Nanobody variants against a BrnT family toxin

Our target is a BrnT family toxin from Alphaproteobacteria, the toxin half of a bacterial toxin-antitoxin pair. The site combines a strand at the start of its chain, where acidic and aromatic residues alternate, with a nearby helix that offers both charged and hydrophobic side chains.

Here is the target sequence: MEFEWDEAKDRANRAKHGIGFEEAARVFLAAHVTVAARPGPDGEARWKVLGPLKRGMIAAVIHTDRQGRIRIISARPAKRRERRIYYGTDSPGQT

And here is the starting nanobody: EVQLLESGGGEVQPGGSLRLSCAASGFTITDYWMSWYRQAPGKQREWVSVILLSGSTNYAESVKGRFTISRDNAKNTLYLQMSSLRAEDTAVYYCVRIRVGIDGRTPGGGTYWGQGTLVTVKP

Backbone model:
């Protein structure tokens, strides 16, 4: 598992949502829910990871695959529907 | 040459403690995320704990309050102090260097896994 991101997008995301990409990337380390996101430029597949980040907040992290690396595109607090998706998954005993 | 050499695994009774060490060479551990993963027989690898570039630590829910990740930057060594061990903690524990790259600035070398050290908590 490897991460990458654009520094300018990281700065913009911190300004807009108060979430840095280093902080956001840690949701990938623990149990999380992955759903498809709208494709990026040239039809590049994108994914949305839903996972706990801080103080009970669920984050939504948009990413794509770059040769096996996780490229983080954006991170924000999850919306109500996204939190319902996350909590609707039974995590105990599923690993 | 990059190396991660785990040690400190062994057999322990339930409720016991162990300290795992991971001596790193060929790179500086503060330039990467340093992490512990584990794999129980017949299961997928599971994340245990991480130290981020900032020095912030984080833990899987299953180990919070029982395990402590730390590092000694002068010795270039990562640690996992495990206490209140349970049968479900039985696994091979891996020291992992996680590469985090920024466009135009990527640290040398990729993600690297140690060979692992076995921890057995007797029933």
């Amino acid at each position: 598992m490897e991460f990458e991101w654009d520094e300018a997008k990281d700065r913009a995301n911190r300004a807009k949502h108060g979430i840095g990409f280093e902080e956001a990337a840690r949701v990938f380390l623990a149990a999380h829910v992955t759903v498809a996101a709208r494709p990026g430029p040239d039809g590049e597949a994108r994914w949305k990871v839903l996972g706990p980040l801080k103080r009970g907040m669920i984050a939504a992290v948009i990413h794509t695959d770059r040769q096996g690396r996780i490229r983080i595109i954006s991170a924000r607090p999850a919306k109500r529907r996204e939190r319902r998706i996350y909590y609707g998954t039974d995590s105990p005993g599923q690993t | 040459e990059v190396q991660l050499l785990e040690s400190g695994g062994g057999e322990v009774q339930p409720g016991g403690s162990l300290r795992l060490s991971c001596a790193a060479s060929g790179f500086t551990i503060t330039d990467y995320w340093m992490s512990w993963y584990r794999q129980a027989p017949g299961k997928q690898r599971e994340w245990v704990s991480v130290i981020l570039l900032s020095g912030s630590t984080n833990y899987a829910e299953s180990v919070k309050g029982r395990f402590t990740i730390s590092r000694d930057n002068a010795k270039n060594t990562l640690y996992l102090q495990m206490s209140s061990l349970r049968a479900e903690d039985t696994a091979v524990y891996y020291c992992v260097r996680i590469r985090v790259g920024i466009d135009g600035r990527t640290p040398g070398g990729g993600t690297y896994w140690g060979q692992g050290t076995l921890v057995t908590v007797k029933p």

We number residues sequentially along each chain, not by an antibody scheme. At the start, the binder's CDR3 loop pairs its backbone with the target strand at Phe3 and Trp5, while CDR1, CDR2 and framework Trp47 cover the target helix around Glu22, Arg26 and Leu29. Every structure and outcome here is a computer prediction, not a measurement. Each variant is built on the best design so far, the baseline, and compared with it.

1. Grafting V100Y onto the starting design is predicted to loosen its grip. In CDR3, Val100 rests against the target's Phe3 and Trp5, and with tyrosine there the binder cannot be placed reliably. The space beside those two rings may be too tight for a third.

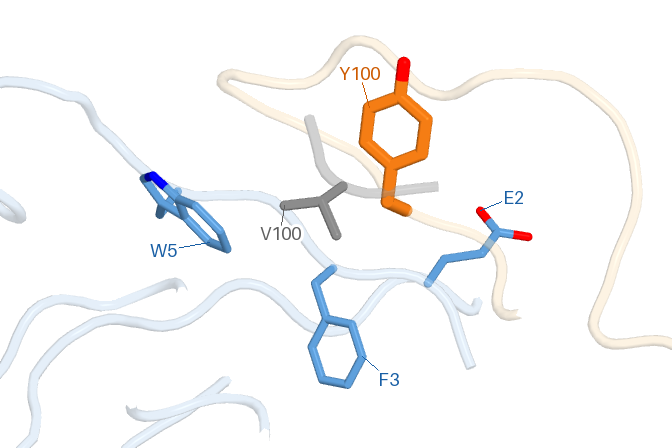
V100Y is shown with the old side chain in gray, the new one in orange, and target Glu2, Phe3 and Trp5 in blue. These views use one predicted model apiece and draw its polar contacts as dashes; some don't hold up in repeat predictions, and the text doesn't count them.

2. Modelling S54R suggests roughly unchanged binding. Ser54, in CDR2, only grazes the target's Glu22, and arginine finds no lasting partner despite its complementary charge. Binder Leu53 loses its backbone hydrogen bond to that glutamate, and binder Thr111 its packing on target Glu2, at little apparent cost. We keep serine.

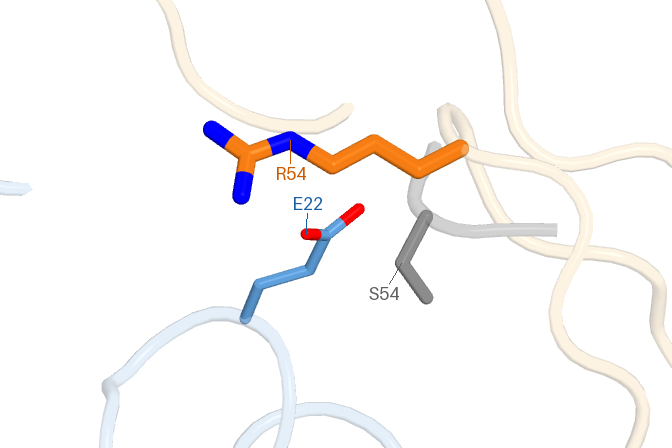
S54R appears beside the target's Glu22.

3. The predicted effect of T111H on binding is detrimental. Thr111, in CDR3, hydrogen-bonds to the backbone of target Met1, and both packs against and bonds to target Glu2. Histidine leaves the binding arrangement uncertain, perhaps because its ring fits poorly where a small hydroxyl-bearing side chain sits.

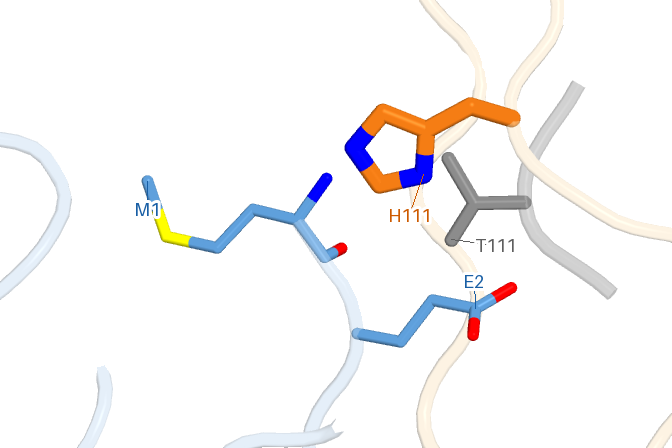
T111H is drawn with target Met1 and Glu2.

4. The computed interface for W33L+D103E is likely worse than the baseline's. Trp33, in CDR1, touches target Phe3, Glu22, Ala25 and Leu29, while Asp103, in CDR3, forms a salt bridge with target Arg71. No dependable complex emerges. Leucine offers less surface and glutamate moves the charge outward, and either could be responsible.

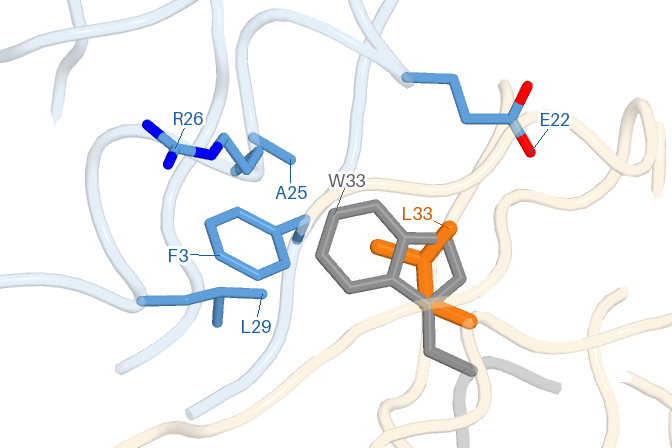
W33L is seen among target Phe3, Glu22, Ala25, Arg26 and Leu29.

5. Putting W33Y+G101Y into the baseline weakens its predicted hold. Binder Trp33 spans the target's strand and helix, and Gly101, in CDR3, makes backbone hydrogen bonds with target Phe3 and Trp5. With two tyrosines the binder has no convincing position, so we cannot tell which substitution disturbs it.

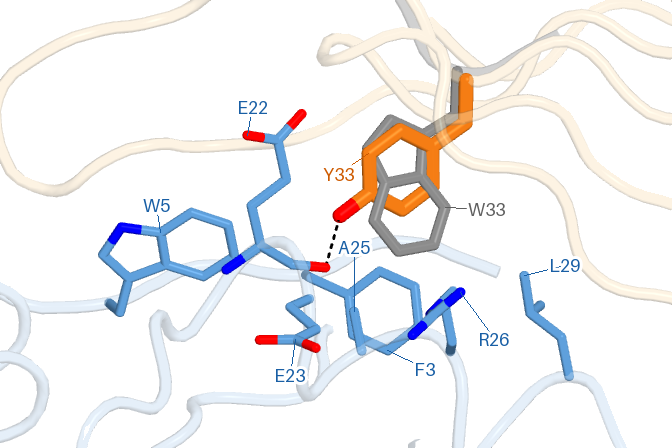
Here is W33Y, with target residues including Phe3, Trp5, Glu22 and Leu29.

6. The calculation for V100F suggests poorer binding. Valine's contacts with target Phe3 and Trp5 again give way to an uncertain complex. Since phenylalanine lacks tyrosine's hydroxyl, the shared problem is probably the bulk of the ring.

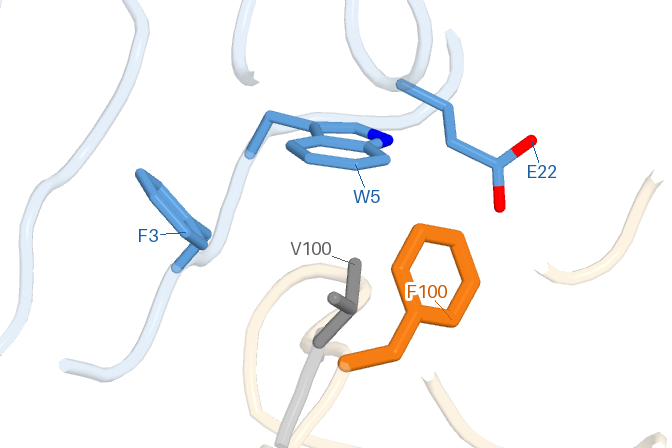
V100F is shown near target Phe3, Trp5 and Glu22.

7. The effect of W33D+D103Y on binding is expected to be harmful. Aspartate replaces a large binder ring with a negative charge near target Glu22, and tyrosine removes the charge that pairs with target Arg71. Both are plausible costs, but we have no trustworthy structure to distinguish them.

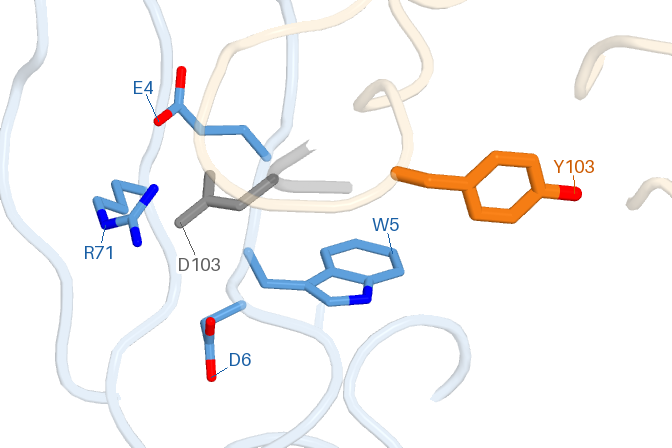
D103Y, laid onto the earlier design's pose, appears with target Glu4, Trp5, Asp6 and Arg71.

8. Against this target, L53R+G101M likely falls below the baseline in modelled binding. Leu53, in CDR2, leans on target Glu22, and binder Gly101 pairs with the target strand. Both positions receive long, flexible side chains, and the binder's placement becomes unclear, leaving the cause unresolved.

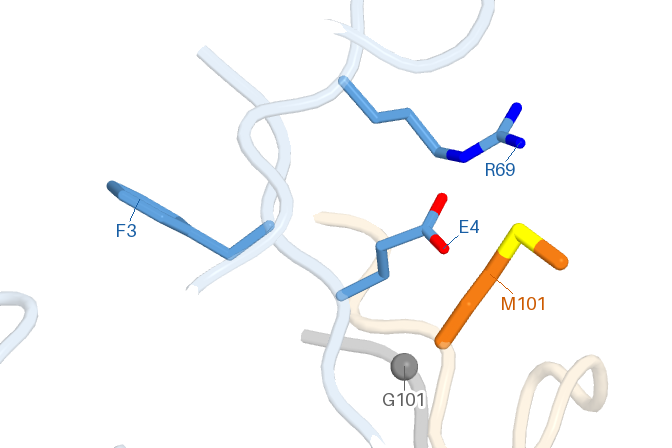
G101M is drawn beside target Phe3, Glu4 and Arg69.

9. Grafting G101I onto the baseline greatly improves its predicted grip. Isoleucine keeps glycine's backbone bonds to target Phe3 and Trp5 and adds packing against target Glu4 and Arg69. Its beta-branched shape favors an extended strand, which may set it apart from tyrosine and methionine, though neither is tested alone. Elsewhere, binder Ser54 gains hydrogen bonds to target Glu22, while binder Trp33 and Val50 leave target Leu29. This becomes the baseline.

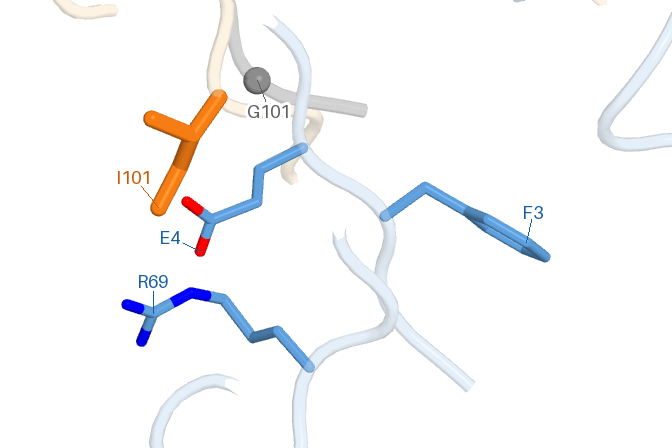
G101I is shown with target Phe3, Glu4 and Arg69.

10. Modelling I98R suggests about the same binding. In this baseline, CDR3's Ile98 only brushes target Met1 and Glu2, and arginine merely skims that methionine. Some contacts disappear elsewhere, including those from binder Asp103 and Arg105 to target Glu7. The added charge finds no salt bridge, and isoleucine stays.

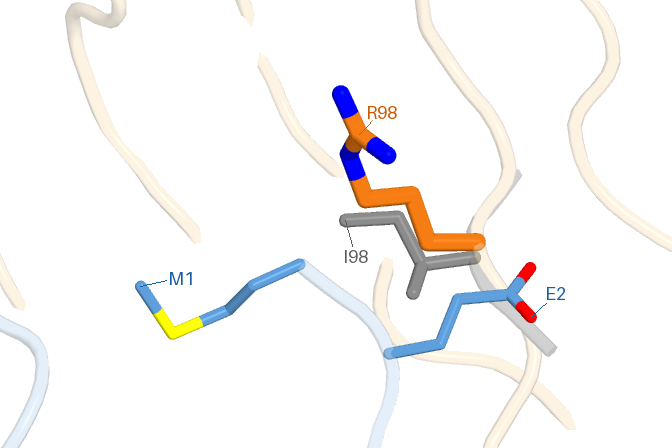
I98R appears next to target Met1 and Glu2.

11. The computed effect of G104A on binding is unfavorable. Gly104, in CDR3, hardly reaches target Glu7, and alanine makes no consistent contact. Farther away, binder Trp33 and Trp47 gain packing, while binder Leu52 and Thr57 lose contact with target Arg26. Local contacts don't explain the result, though the loop may need glycine's backbone freedom.

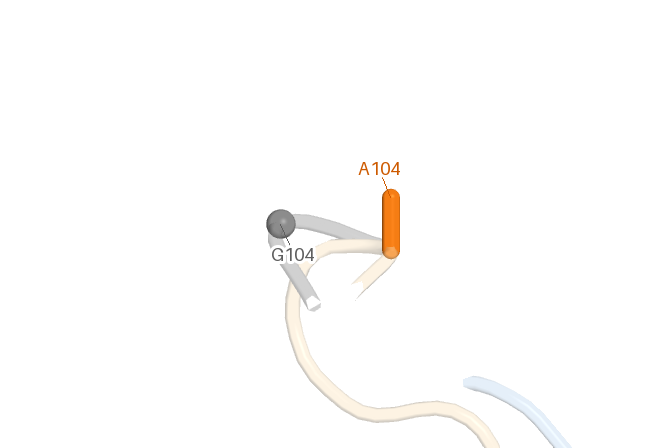
G104A is shown with the old binder laid onto the new pose and no target residue close enough to draw.

12. The predicted interface for S54R+V100D is likely far worse than the baseline's. Binder Ser54 now hydrogen-bonds to target Glu22, and binder Val100 packs against target Trp5, whereas the variant has no reliable placement. A charge beside that ring is probably costly, but serine also has more to lose than before, so we cannot blame aspartate alone.

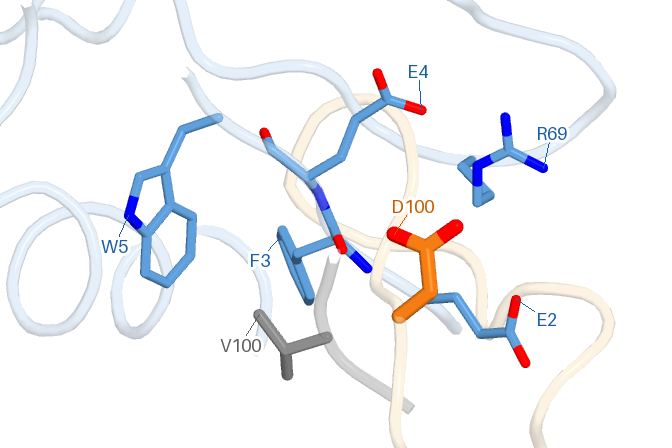
V100D, laid onto the earlier design's pose, is seen with target Glu2, Phe3, Glu4, Trp5 and Arg69.

13. Adding L53F to the baseline strengthens its predicted hold. Phenylalanine preserves leucine's packing and backbone bond with target Glu22 and also reaches target Trp5, although binder Trp47 slips off target Leu29. The broader ring may fill the space between helix and strand better. We carry Phe53 forward.

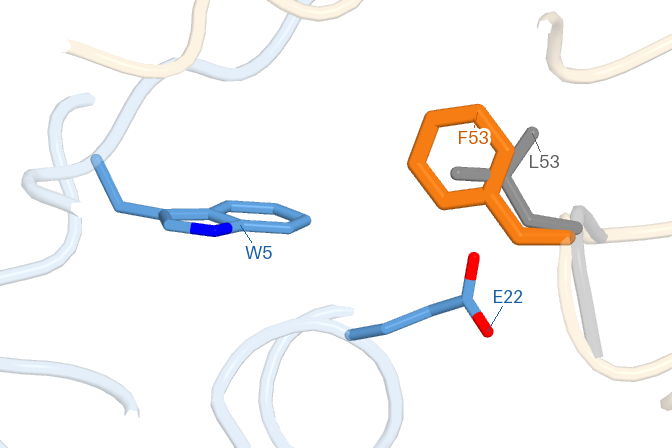
L53F is drawn with target Trp5 and Glu22.

14. The calculation for I101G suggests much poorer binding. Glycine still makes the backbone bonds to target Phe3 and Trp5, but the packing on target Glu4 and Arg69 vanishes, as do binder Ser54's bonds to target Glu22. Renewed contacts around target Leu29 apparently cannot compensate. This reversal supports the value of the isoleucine side chain, which we keep.

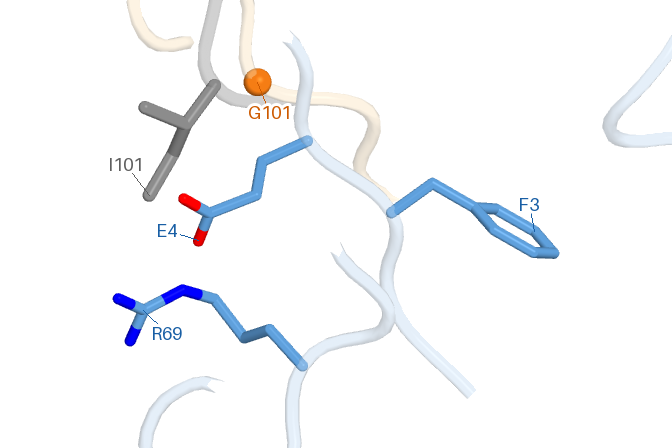
I101G appears beside target Phe3, Glu4 and Arg69.

15. The predicted effect of W33F+N58D on binding is favorable. Binder Phe33 still packs against target Phe3, Glu22 and Ala25, giving up tryptophan's hydrogen bond and its contact with target Trp5. In CDR2, Asp58 turns asparagine's hydrogen bond with target Arg26 into a salt bridge and touches target Lys54. Binder Trp47 also settles onto target Arg26, Leu29 and Ala30. The charge pairing is an attractive explanation, but the substitutions arrive together, and both enter the baseline.

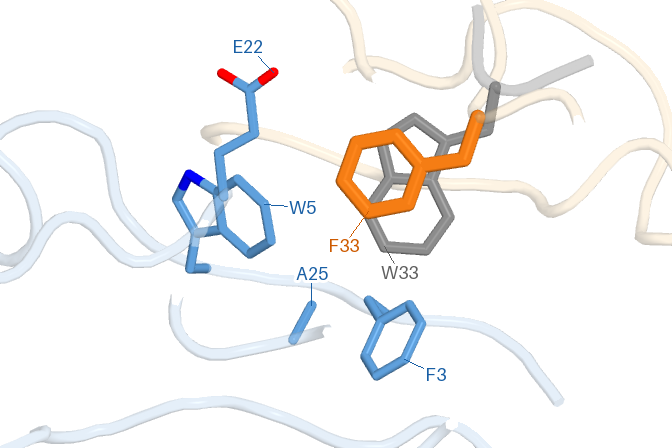
W33F is seen among target Phe3, Trp5, Glu22 and Ala25.

16. In modelled binding, L52I+R99M likely ranks below the baseline. In CDR2, Ile52 keeps leucine's contact with target Glu22 and adds target Arg26. In CDR3, Met99 retains arginine's packing and backbone bond but loses the salt bridge to target Glu2. That loss may outweigh relief from the like charge of target Arg69, although neither substitution is isolated.

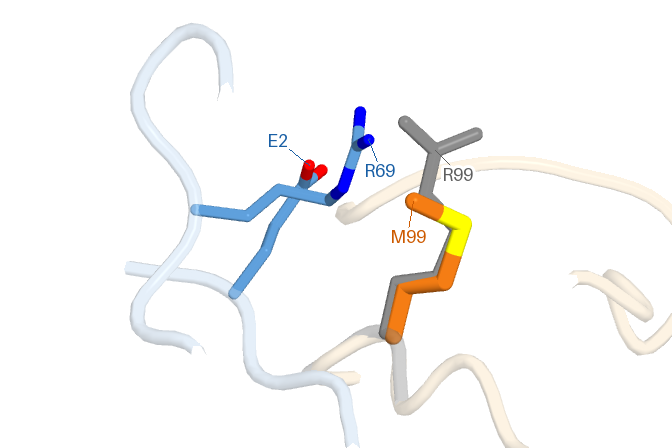
R99M is shown with target Glu2 and Arg69.

17. Grafting F53Y+I98F onto the baseline sharply loosens its predicted grip. Binder Tyr53 meets target Glu22 just as phenylalanine does. Binder Phe98, however, trades isoleucine's contact with target Phe3, present in this baseline, for target Met1 and Leu29. The larger ring may fit poorly there, though the added hydroxyl on Tyr53 could contribute too.

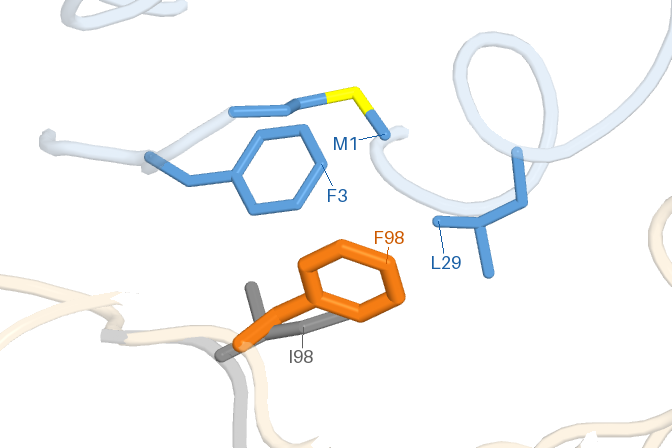
I98F is drawn near target Met1, Phe3 and Leu29.

18. Modelling T57R+D103Y suggests far weaker binding. Thr57, in CDR2, bonds through its backbone to target Lys54, whereas arginine scarcely meets target Arg26. Binder Tyr103 keeps the strand pairing and gains contacts with target Glu4 and Arg71, but binder Arg99 loses its salt bridge to target Glu2, and binder Trp47 and Asp58 lose some packing. The losses seem to outweigh the gains, and we cannot divide them between the substitutions.

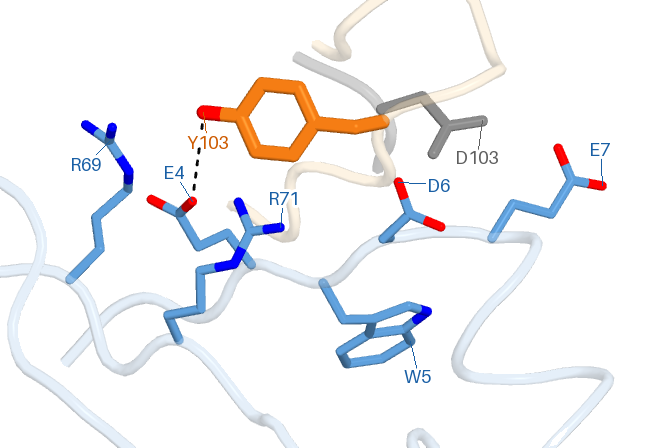
D103Y appears with target residues including Glu4, Trp5, Glu7 and Arg71.

19. The expected effect of I102M on binding is detrimental. Both side chains at this CDR3 position lie against target Trp5 and Glu7, so the contacts don't explain the difference. Flexible methionine may support the strand less well than branched isoleucine.

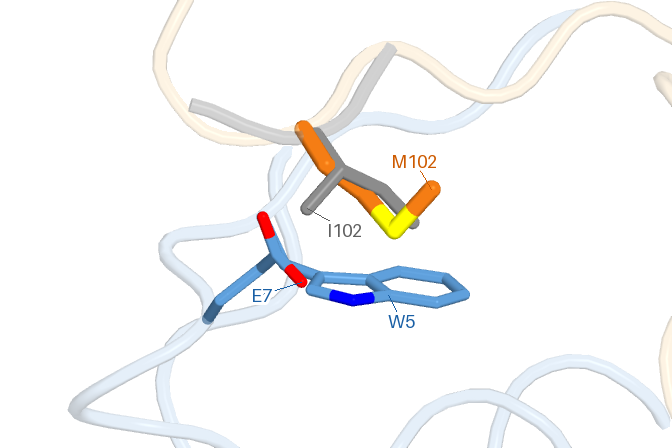
I102M is shown beside target Trp5 and Glu7.

The best design overall is variant 15, which carries W33F+L53F+N58D+G101I and is predicted to bind far better than the start, with a confidently modelled interface.

Its sequence is: EVQLLESGGGEVQPGGSLRLSCAASGFTITDYFMSWYRQAPGKQREWVSVILFSGSTDYAESVKGRFTISRDNAKNTLYLQMSSLRAEDTAVYYCVRIRVIIDGRTPGGGTYWGQGTLVTVKP

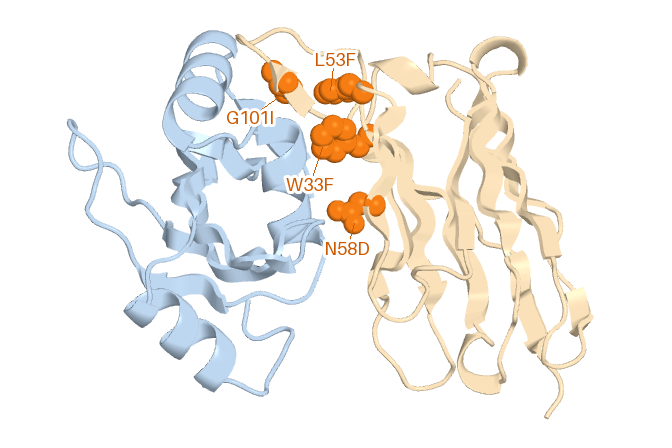
The whole final complex has the target in pale blue, the binder in pale orange, and side chains that differ from the start as orange spheres.

So what does this target want from a binder? Along its strand, the predictions favor a CDR3 that pairs backbone to backbone and carries beta-branched hydrophobic side chains: Val100, Ile101 and Ile102. The clearest evidence is for Ile101, lying against target Glu4 and Arg69. Around that stretch, they favor keeping the binder's flexible Gly104, its small, polar Thr111 and, less certainly, Arg99 opposite target Glu2.

On the helix side, the predictions favor phenylalanine at binder position 53, against target Glu22. They also favor the combination of an aromatic Phe33, spanning strand and helix, with an acidic Asp58 facing target Arg26.

As for what to avoid in the binder, they argue against aromatic rings at 100, glycine at 101, methionine at 102, alanine at 104 and histidine at 111. Aspartate at 100 and phenylalanine at 98 are suspect, though each appears only in a pair. And an arginine at 54 or 98 brings no predicted gain simply by being near an acidic residue of the target.